# Side-chain swaps in a nanobody against a DUF3293 domain-containing protein

Target, a DUF3293 domain-containing protein from Pseudomonadota: MTTASLIPSETLFAYLETNFIVFDEQMFILRIGQYCPTLSHLYKIHKTKTCLFITAYNPYGQILNESVNLKRNIDLATELEDKALKYCPAEGKHPSGDWPSESSYLVLSLSLEESCELGKKYEQNAIVWCDSDCVPQLILLR

Starting nanobody (VHH): QVQLQESGGGLVQAGGSLRLSCAASGSSIEDSLLGWYRQAPGKQREFVAISYQDRTKYAGSVKGRFTISRDNAKNTVYLQMNSLEPEDTAVYYCNVLQISGLYWGQGTQVTVSA

Structure prediction before any mutation:
């Protein structure tokens, strides 16, 4: 597998600074590298140990018009429902406002491999995935 | 498949310095996302430092005292830790993120005495 990522460093560091906002019954925020106690509680309620933060917006960071992005996210949500996965709405939002906000989903119970396959299918630079330690990680797809 | 081995931990007095190393084998770390994390006894693992290409990011509690670096020729990641405080006592883990891969070392203990 390649040793060189195609993701520009500015884009990658924007992901590291991004608030990954989850709209569960009570809103909470994931941040890469930071323990999330609310996520630990969510894992217990749903009897799960993993989550994936994913969007279908803006493949490879290329900004598309809203109607195309919405269609892509509808396709993603339809796939999650077809697989009977638990998920909730979410949004990636960079605090500077210099990066477009992206409507997203938090998906429970996917393995890292399954999460990477899904992210690659929707042509994403990276996904955020979290194991049972509840410390979200940026996973590079390209 | 990357295997990571941390070294350079130990006992040090407050105000002292240590340099942690993380030797990688199995694949090159060039162009990988590199990180250092730590876990104090009874606490959760927390972010310390991340490096990607020519950019770095640090946890607020270590900024200005710790420096992450890499030597691509030696396939090794470093964490230079200066002005150590007892609150820095923890097991330190390196990680390497490559395309579709997340790899962790086994950790090295750092103990900072008052």
């Amino acid at each position: 597998m390649t040793t060189a990522s195609l993701i520009p460093s500015e884009t990658l560091f924007a992901y590291l600074e991004t608030n990954f906002i989850v709209f569960d019954e009570q809103m909470f925020i994931l941040r890469i590298g930071q323990y999330c106690p609310t996520l630990s509680h969510l894992y217990k309620i749903h009897k799960t140990k993993t989550c994936l933060f994913i969007t279908a917006y803006n493949p490879y960071g290329q900004i598309l018009n809203e109607s195309v992005n919405l269609k892509r996210n509808i396709d993603l949500a339809t796939e999650l429902e077809d697989k009977a996965l638990k998920y909730c709405p979410a949004e990636g939002k960079h605090p500077s406002g210099d990066w477009p906000s992206e409507s997203s989903y938090l998906v429970l119970s996917l393995s890292l491999e399954e999460s990477c396959e899904l992210g690659k299918k929707y042509e994403q630079n990276a996904i955020v995935w979290c194991d049972s330690d509840c410390v979200p990680q940026l996973i590079l797809l390209r | 498949q990357v295997q990571l081995q941390e070294s350079g931990g130990g006992l040090v007095q407050a105000g002292g310095s240590l340099r942690l190393s993380c030797a990688a084998s199995g694949s090159s770390i060039e162009d990988s996302l590199l990180g250092w994390y730590r876990q104090a006894p009874g606490k959760q693992r927390e972010f310390v430092a991340i490096s990607y290409q020519d950019r770095t990011k640090y946890a607020g509690s270590v900024k200005g005292r710790f420096t992450i670096s890499r030597d691509n020729a030696k396939n090794t990641v470093y964490l230079q830790m200066n002005s150590l405080e007892p609150e820095d006592t923890a097991v330190y883990y390196c990680n390497v993120l490559q395309i579709s891969g997340l790899y962790w070392g086994q950790g090295t203990q750092v103990t900072v005495s008052a």

The site on the target includes a helix spanning Ser9 to Glu17, a strand from Gln137 to Leu140, and the loop around Gly33. The binder meets the helix mainly with CDR2, the strand with CDR3, and the loop with framework residues Tyr37, Gln44 and Phe47. Numbering is sequential along each chain rather than by an antibody scheme.

All structures and binding outcomes here are computed predictions, with no affinity measurements behind them. Each candidate is made from the running best, initially the starting nanobody, and compared with it.

## K57D

Binder Lys57, in CDR2, rests against target Phe13 and lies near the like charge of target Arg31. Relative to the running best, K57D is predicted to strongly disfavor complex formation and is set aside. No reliable bound arrangement emerges. Aspartate would remove the repulsion, but probably lacks the long aliphatic stem that lets lysine cover an aromatic ring.

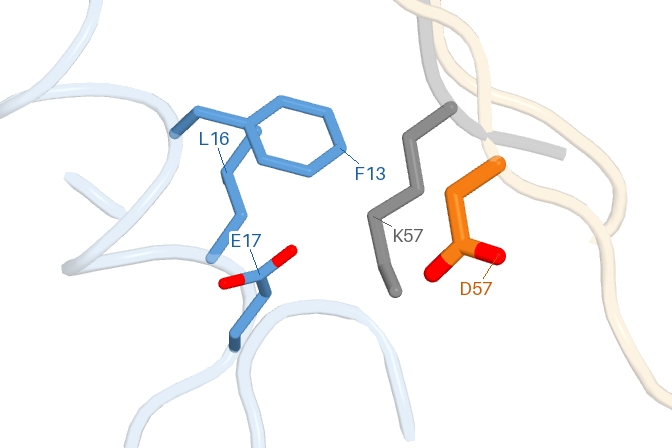
K57D near target Phe13, Leu16 and Glu17, with the old side chain gray, the new one orange and target residues blue. Here and below, any dashes link polar atoms that lie close in one sampled model; the description keeps to bonds found in a majority of the models.

## S100G

In CDR3, Ser100 contacts target Cys116, hydrogen-bonds to target Lys120 and forms a backbone-to-backbone hydrogen bond with target Leu140. The S100G variant gives a large predicted affinity gain and becomes the running best. Only the backbone bond remains. Glycine may let the loop settle against the strand with less strain or crowding, outweighing the lost side-chain contacts.

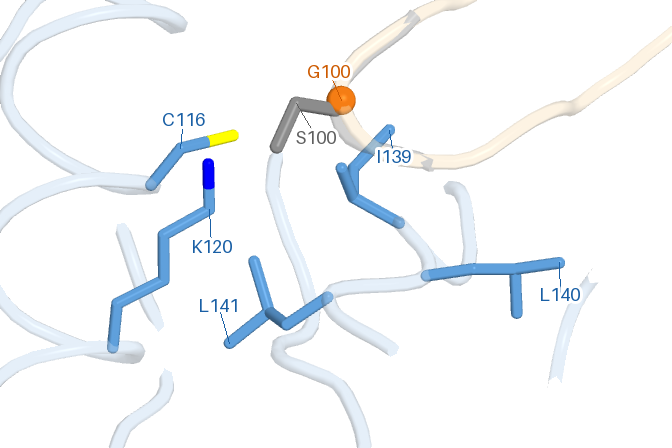
S100G with target Cys116, Lys120 and Ile139 to Leu141.

## Y52L and D54E

Both swaps lie in CDR2. Tyr52 sits against target Ser5, Ser9, Leu12 and Phe13, hydrogen-bonding to Ser5 and the Ile7 backbone, while Asp54 only grazes target Ser9. With Y52L and D54E installed, the binder is expected to be far inferior, and the pair is dropped. The complex cannot be modelled with confidence. Losing the well-connected tyrosine is the likelier cause, though the swaps are not separated.

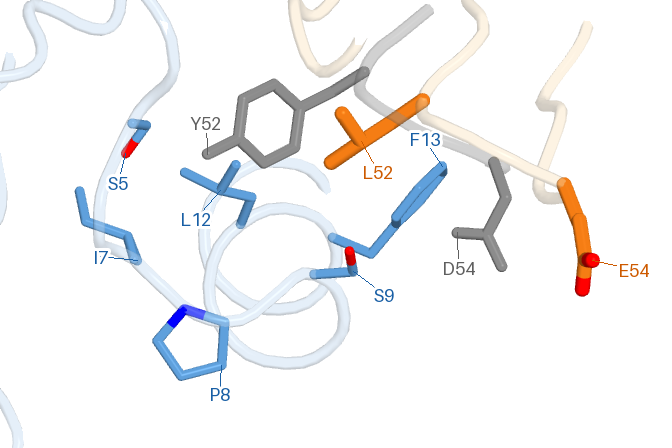
Y52L and D54E with target Ser5, Ile7 to Ser9, Leu12 and Phe13.

## T56V

Thr56, in CDR2, makes only glancing contact with target Phe13. T56V seems, in the prediction, to leave complex formation essentially unaffected, so the running best stands. Valine skims Phe13 just as lightly, and binder Lys57 gains a hydrogen bond to the target Leu16 backbone. A similarly shaped side chain at so peripheral a position probably changes little.

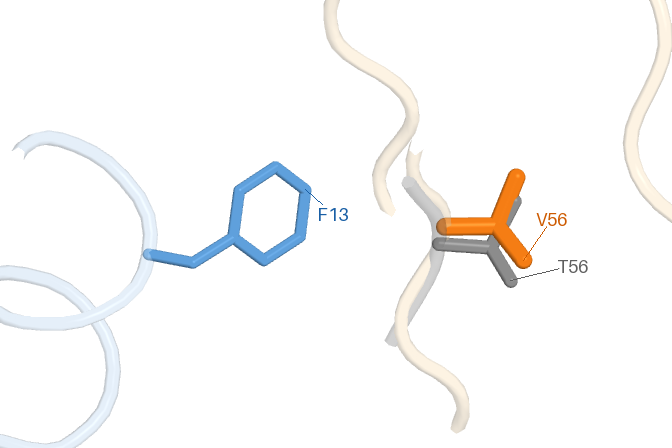
T56V beside target Phe13.

## S27R

Ser27, in CDR1, brushes Thr3 near the target's N-terminus. The S27R variant shows a predicted affinity loss and is not kept. Arginine makes fuller contact with Thr3, but binder Asn95 loses its hydrogen bond to target Gln137. Added contact with a possibly mobile terminus may be a poor trade for a bond to the strand.

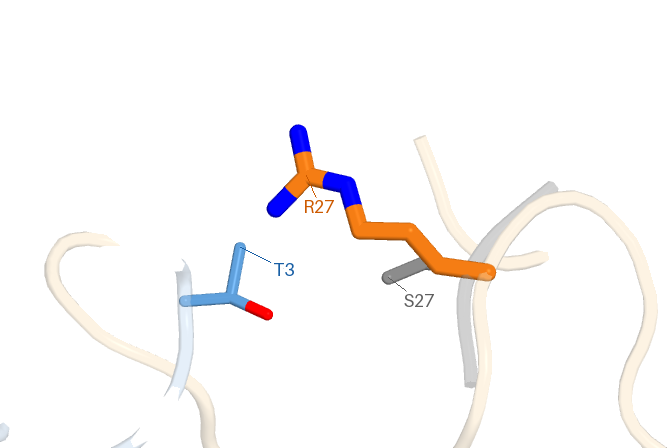
S27R beside target Thr3.

## L33V and R55N

Leu33, in CDR1, lightly touches target Leu12, Leu138 and Leu140. Arg55, in CDR2, hydrogen-bonds to target Ser9 and lies along Ser9, Glu10 and Phe13. With L33V and R55N, the binder is predicted to be much weaker, and neither is retained.

Val33 contacts Leu12, and Asn55 keeps Ser9 and Phe13 but not Glu10. Binder Lys57 gains a salt bridge to target Glu17 and leaves target Arg31, while binder Leu97 loses target Ile139. Shortening both side chains may loosen the fit by more than the improved charge pairing repays.

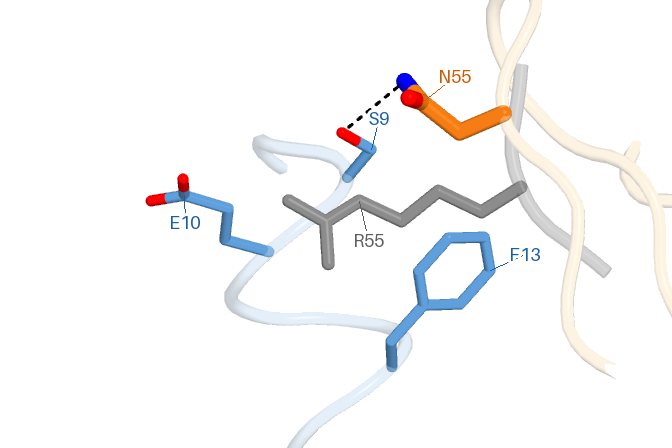
R55N with target Ser9, Glu10 and Phe13.

## R55Y and I99W

Binder Arg55 lies along target Ser9, Glu10 and Phe13, while Ile99, in CDR3, nestles among target Thr3, Ser5, Leu141 and Arg142. Against the running best, R55Y with I99W is computed to strongly disfavor complex formation and is discarded. No dependable placement is found. Tryptophan may crowd the space between the target's termini, or tyrosine may poorly replace a flexible cation near Glu10.

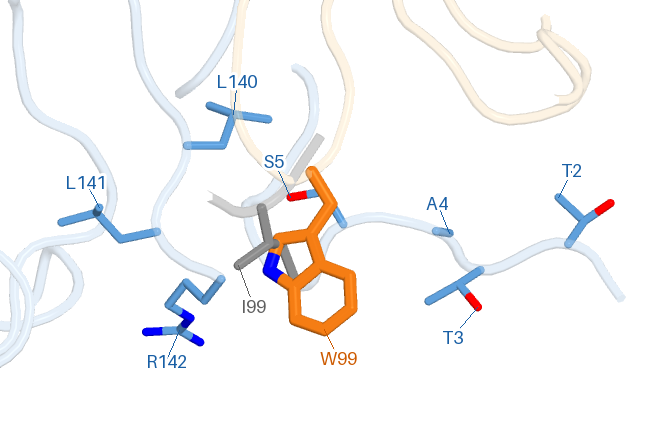
I99W with target Thr2 to Ser5 and Leu140 to Arg142.

## I50P

Ile50, at the base of CDR2, makes a hydrophobic contact with target Leu16. I50P brings a large predicted affinity loss and goes no further. The binder's position on the target becomes uncertain. Proline has little reach and no backbone NH, so it probably both forfeits the contact and distorts the strand supporting CDR2.

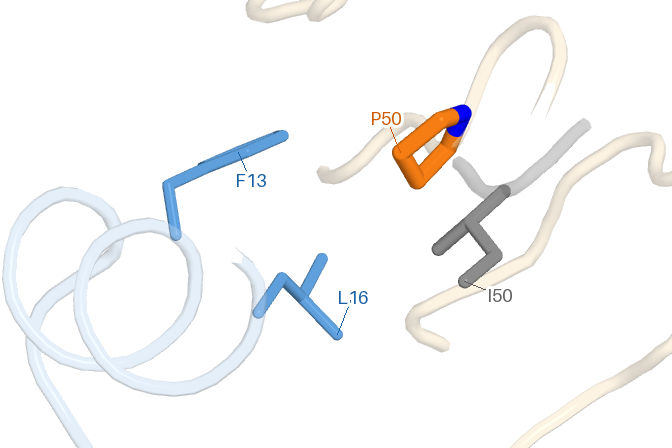
I50P with target Phe13 and Leu16.

## S32A and L97N

Ser32, in CDR1, has no persistent target contact, and Leu97, in CDR3, leans on target Leu138 and Ile139. With S32A and L97N installed, the binder is expected to be superior, and it becomes the running best.

Ala32 likewise makes no lasting contact, and Asn97 only skims target Leu138 to Leu140. Binder Trp104 gains contact with target Gln137, while binder Gln53 loses target Ser9. An amide may suit the strand's polar backbone better than leucine, but the contacts do not clearly explain the gain, and neither swap can be credited alone.

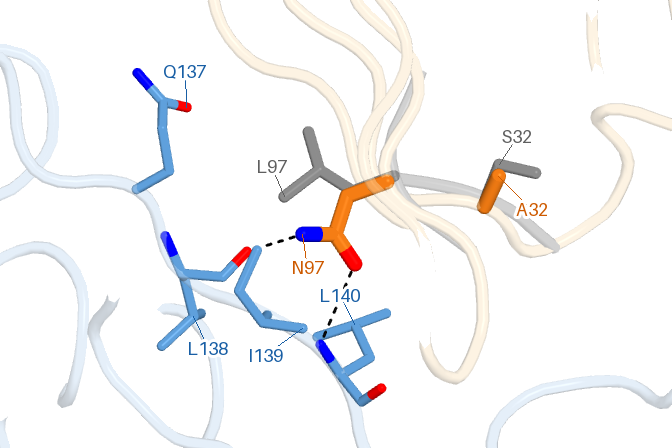
L97N and S32A with target Gln137 to Leu140.

## L33I

Binder Leu33 now sits against target Leu138 and Leu140. Relative to the running best, L33I is predicted to disfavor complex formation, so leucine stays. Isoleucine keeps Leu140 but exchanges Leu138 for target Leu12, and binder Gln53 regains target Ser9, adding a hydrogen bond to its backbone. Since the isomers are equally large, shape probably matters: leucine branches farther out and may reach Leu138 more easily.

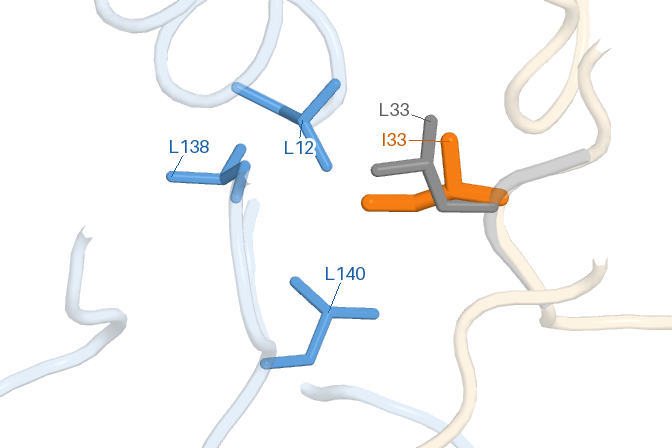
L33I with target Leu12, Leu138 and Leu140.

## D31Y and L33V

In CDR1, Asp31 contacts target Ala4, and Leu33 contacts target Leu138 and Leu140. The D31Y and L33V variant shows a large predicted affinity loss and is set aside. Tyr31 stays on Ala4, while Val33 retains only Leu140. Binder Gln53 again engages target Ser9, but binder Asn95 loses its bond to target Gln137. A weakened hold on the strand would fit the isoleucine result, although Tyr31 may contribute.

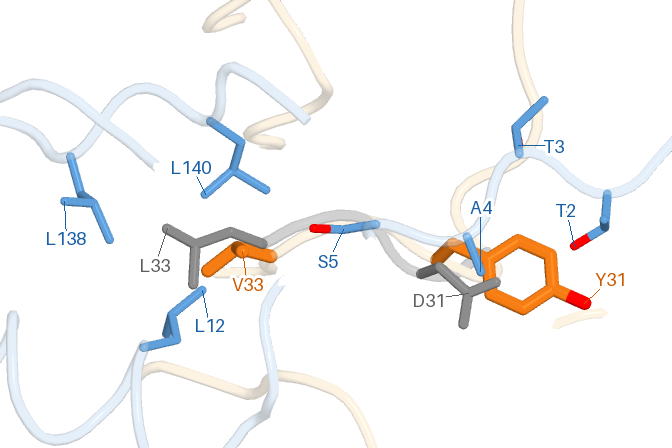
D31Y and L33V with target Thr2 to Ser5, Leu12, Leu138 and Leu140.

## D31E and Y52V

Binder Asp31 touches target Ala4, and binder Tyr52 bridges the target's N-terminal segment and helix, from Ser5 to Phe13. With D31E and Y52V, the binder is predicted to be inferior, and the running best is unchanged.

Glu31 finds no stable partner, and Val52 reaches only target Leu12. Binder Phe47 picks up target Gln34, and binder Gln53 replaces Arg55 against target Ser9. These shifts probably cannot make up for the missing ring and hydrogen bonds, though Glu31 may share the cost.

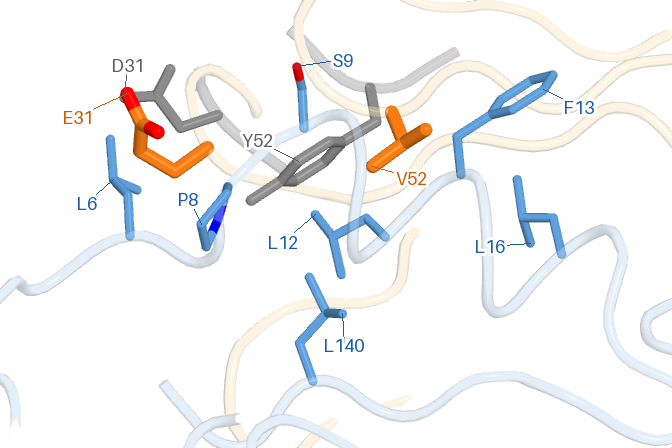
Y52V and D31E with target Leu6, Pro8, Ser9, Leu12, Phe13, Leu16 and Leu140.

## I50M

Binder Ile50 rests on Leu16 of the target helix. I50M is predicted to favor complex formation and is carried forward as the running best. Methionine preserves the Leu16 contact. Binder Asp31 moves from target Ala4 to Leu6, and binder Tyr52 releases target Ser5. A longer, flexible hydrophobic chain may fit the helix more comfortably while leaving the backbone intact, as proline presumably does not.

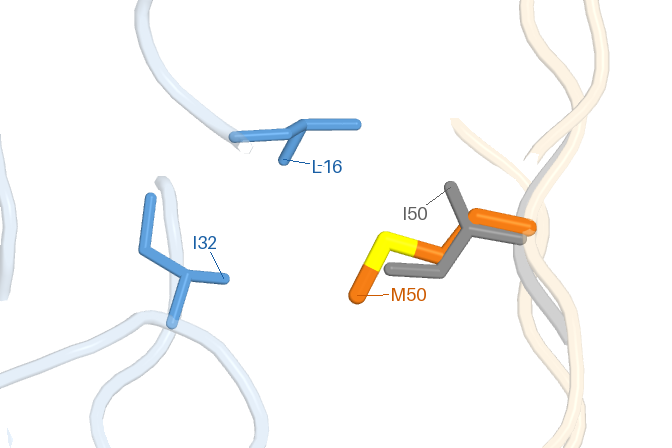
I50M with target Leu16 and Ile32.

## Y52F

Binder Tyr52 now hydrogen-bonds to the target Ile7 backbone and lies against Ile7, Ser9, Leu12 and Phe13. Y52F gives a predicted affinity loss and is not adopted. Phenylalanine keeps the helix contacts and touches target Ser5, but the Ile7 bond disappears. Binder Asp31 returns to target Ala4, and binder Lys57 loses target Phe13. Because only the hydroxyl is removed, its hydrogen bond probably helps position the ring.

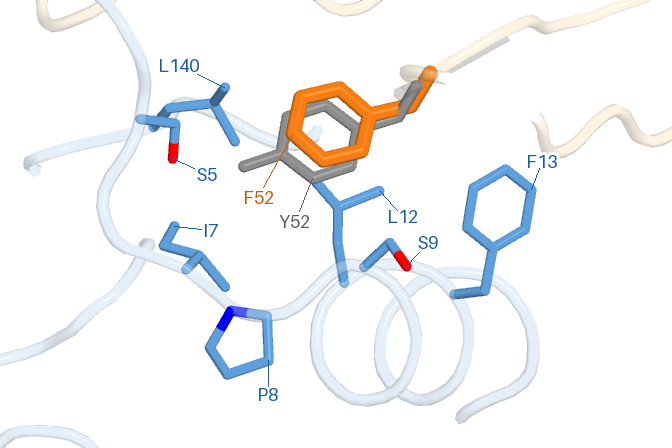
Y52F with target Ser5, Ile7 to Ser9, Leu12, Phe13 and Leu140.

## D31N and Y52D

Binder Asp31 contacts target Leu6, while binder Tyr52 links target Ile7 to the helix. With D31N and Y52D installed, the binder is expected to be far inferior, and both are dropped.

Asn31 touches target Ala4, and Asp52 bonds to target Ser9 and contacts Phe13. Binder Leu33, Lys57 and Asn95 lose target Leu138, Leu16 and Gln137, respectively. A short carboxylate probably suits the hydrophobic patch poorly, although the effect of Asn31 is not isolated.

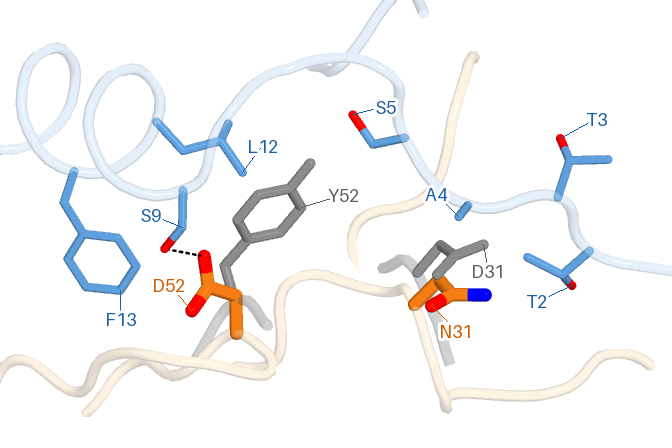
Y52D and D31N with target Thr2 to Ser5, Ser9, Leu12 and Phe13.

## D54I and Q98S

Asp54, in CDR2, grazes target Ser9, and Gln98, in CDR3, grazes target Leu140. Relative to the running best, D54I with Q98S is computed to disfavor complex formation and is not kept.

Ile54 has no consistent contact, while Ser98 still skims Leu140. Binder Asn97 loses its contact with target Ile139 and a hydrogen bond to the Leu140 backbone, and binder Trp104 leaves target Gln137. The cost may be indirect, arising from a shift in CDR3.

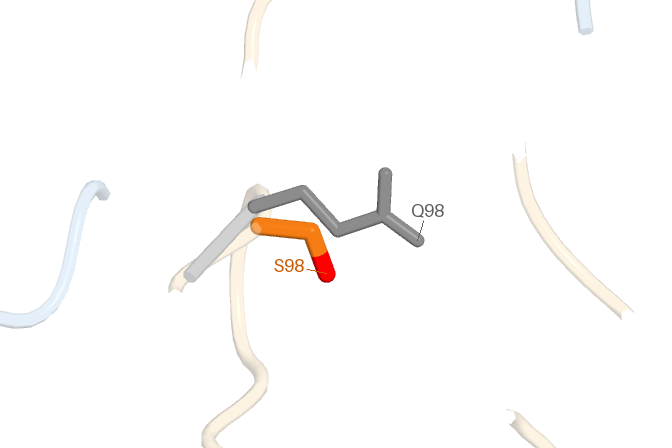
Q98S, with no target residue close enough to be drawn.

## R55S and G100D

Binder Arg55 bonds to target Ser9 and spans Glu10 and Phe13, while binder Gly100 pairs with the target Leu140 backbone. The R55S and G100D variant shows a predicted affinity loss, leaving the running best in place.

Ser55 keeps the Ser9 bond and Phe13 but loses Glu10. Asp100 retains the backbone pairing, contacts target Cys116 and forms a salt bridge with target Lys120. Binder Arg45 and Leu33 gain target Asp133 (a salt bridge) and Leu12, respectively, while binder Asn97 loses target Ile139. As with serine, a side chain at position 100 may cost more than its contacts return, but R55S could also be responsible.

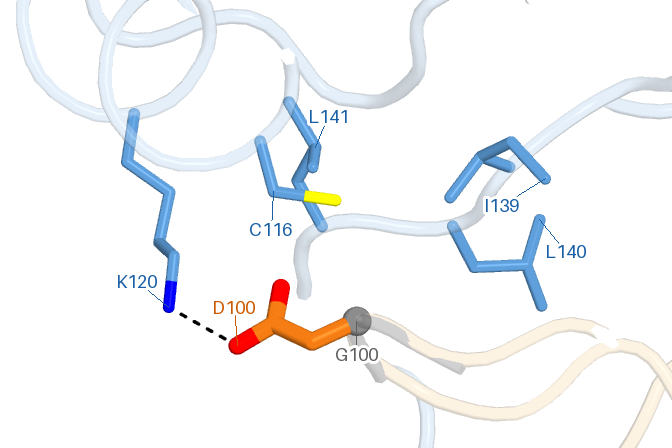
G100D with target Cys116, Lys120 and Ile139 to Leu141.

## L33A and Q53K

Binder Leu33 contacts target Leu138, and Gln53, in CDR2, contacts target Ser9. With L33A and Q53K, the binder is predicted to be much weaker, and the candidate is discarded.

Ala33 only brushes target Leu12 and Leu140. Lys53 keeps Ser9 and bonds to the backbone of target Ser5 and Ile7. Binder Asp31 and Tyr52 return to target Ala4 and Ser5, while binder Asn95 and Asn97 lose target Gln137 and Ile139. The binder appears to trade strand contacts for N-terminal ones, though either swap could drive this.

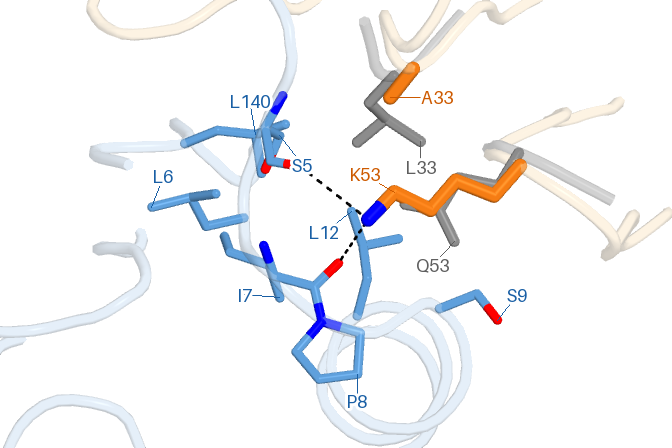
Q53K and L33A with target Ser5 to Ser9, Leu12 and Leu140.

## The resulting design

The best design overall carries S32A, I50M, L97N and S100G. Its interface is confidently modelled, and its predicted binding is far better than that of the starting nanobody.

Final nanobody: QVQLQESGGGLVQAGGSLRLSCAASGSSIEDALLGWYRQAPGKQREFVAMSYQDRTKYAGSVKGRFTISRDNAKNTVYLQMNSLEPEDTAVYYCNVNQIGGLYWGQGTQVTVSA

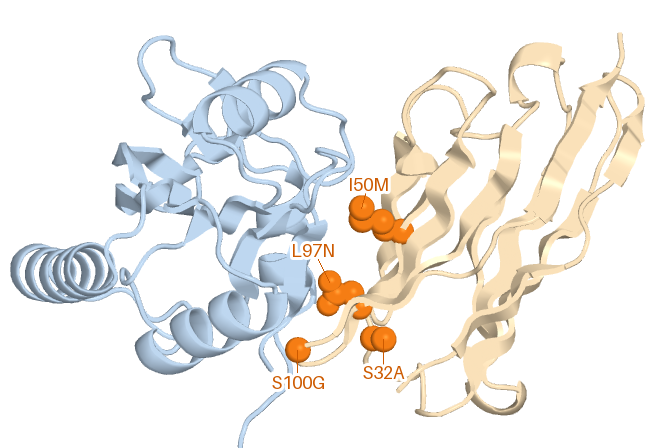
The whole final complex, with the target pale blue, the binder pale orange and side chains that differ from the start as orange spheres.

## What this target wants from a binder

Along the target strand, the predictions favor a close backbone fit. Binder Gly100 pairs with target Leu140, Asn97 bonds to the backbone of target Leu138 and Leu140, and Tyr37 and Asn95 bond to target Gln137. Hydrophobic binder residues surround these bonds: Leu33 on target Leu138, Ile99 on Leu141 and Arg142, and Leu102 on Ile139.

On the target helix, they favor binder Tyr52 with both ring and hydroxyl, flexible Met50 against target Leu16, and long basic side chains across target Phe13 from Lys57 and probably Arg55, which is only varied alongside other swaps. The framework contacts with target Gly33 and Tyr35 persist but are untested.

The predictions argue against proline at binder position 50, aspartate at 57, smaller or beta-branched residues at 33, replacing Tyr52, and restoring a side chain at 100. New salt bridges and extra contacts with the target's N-terminus do not offset the losses in candidates that also give up contacts with the strand.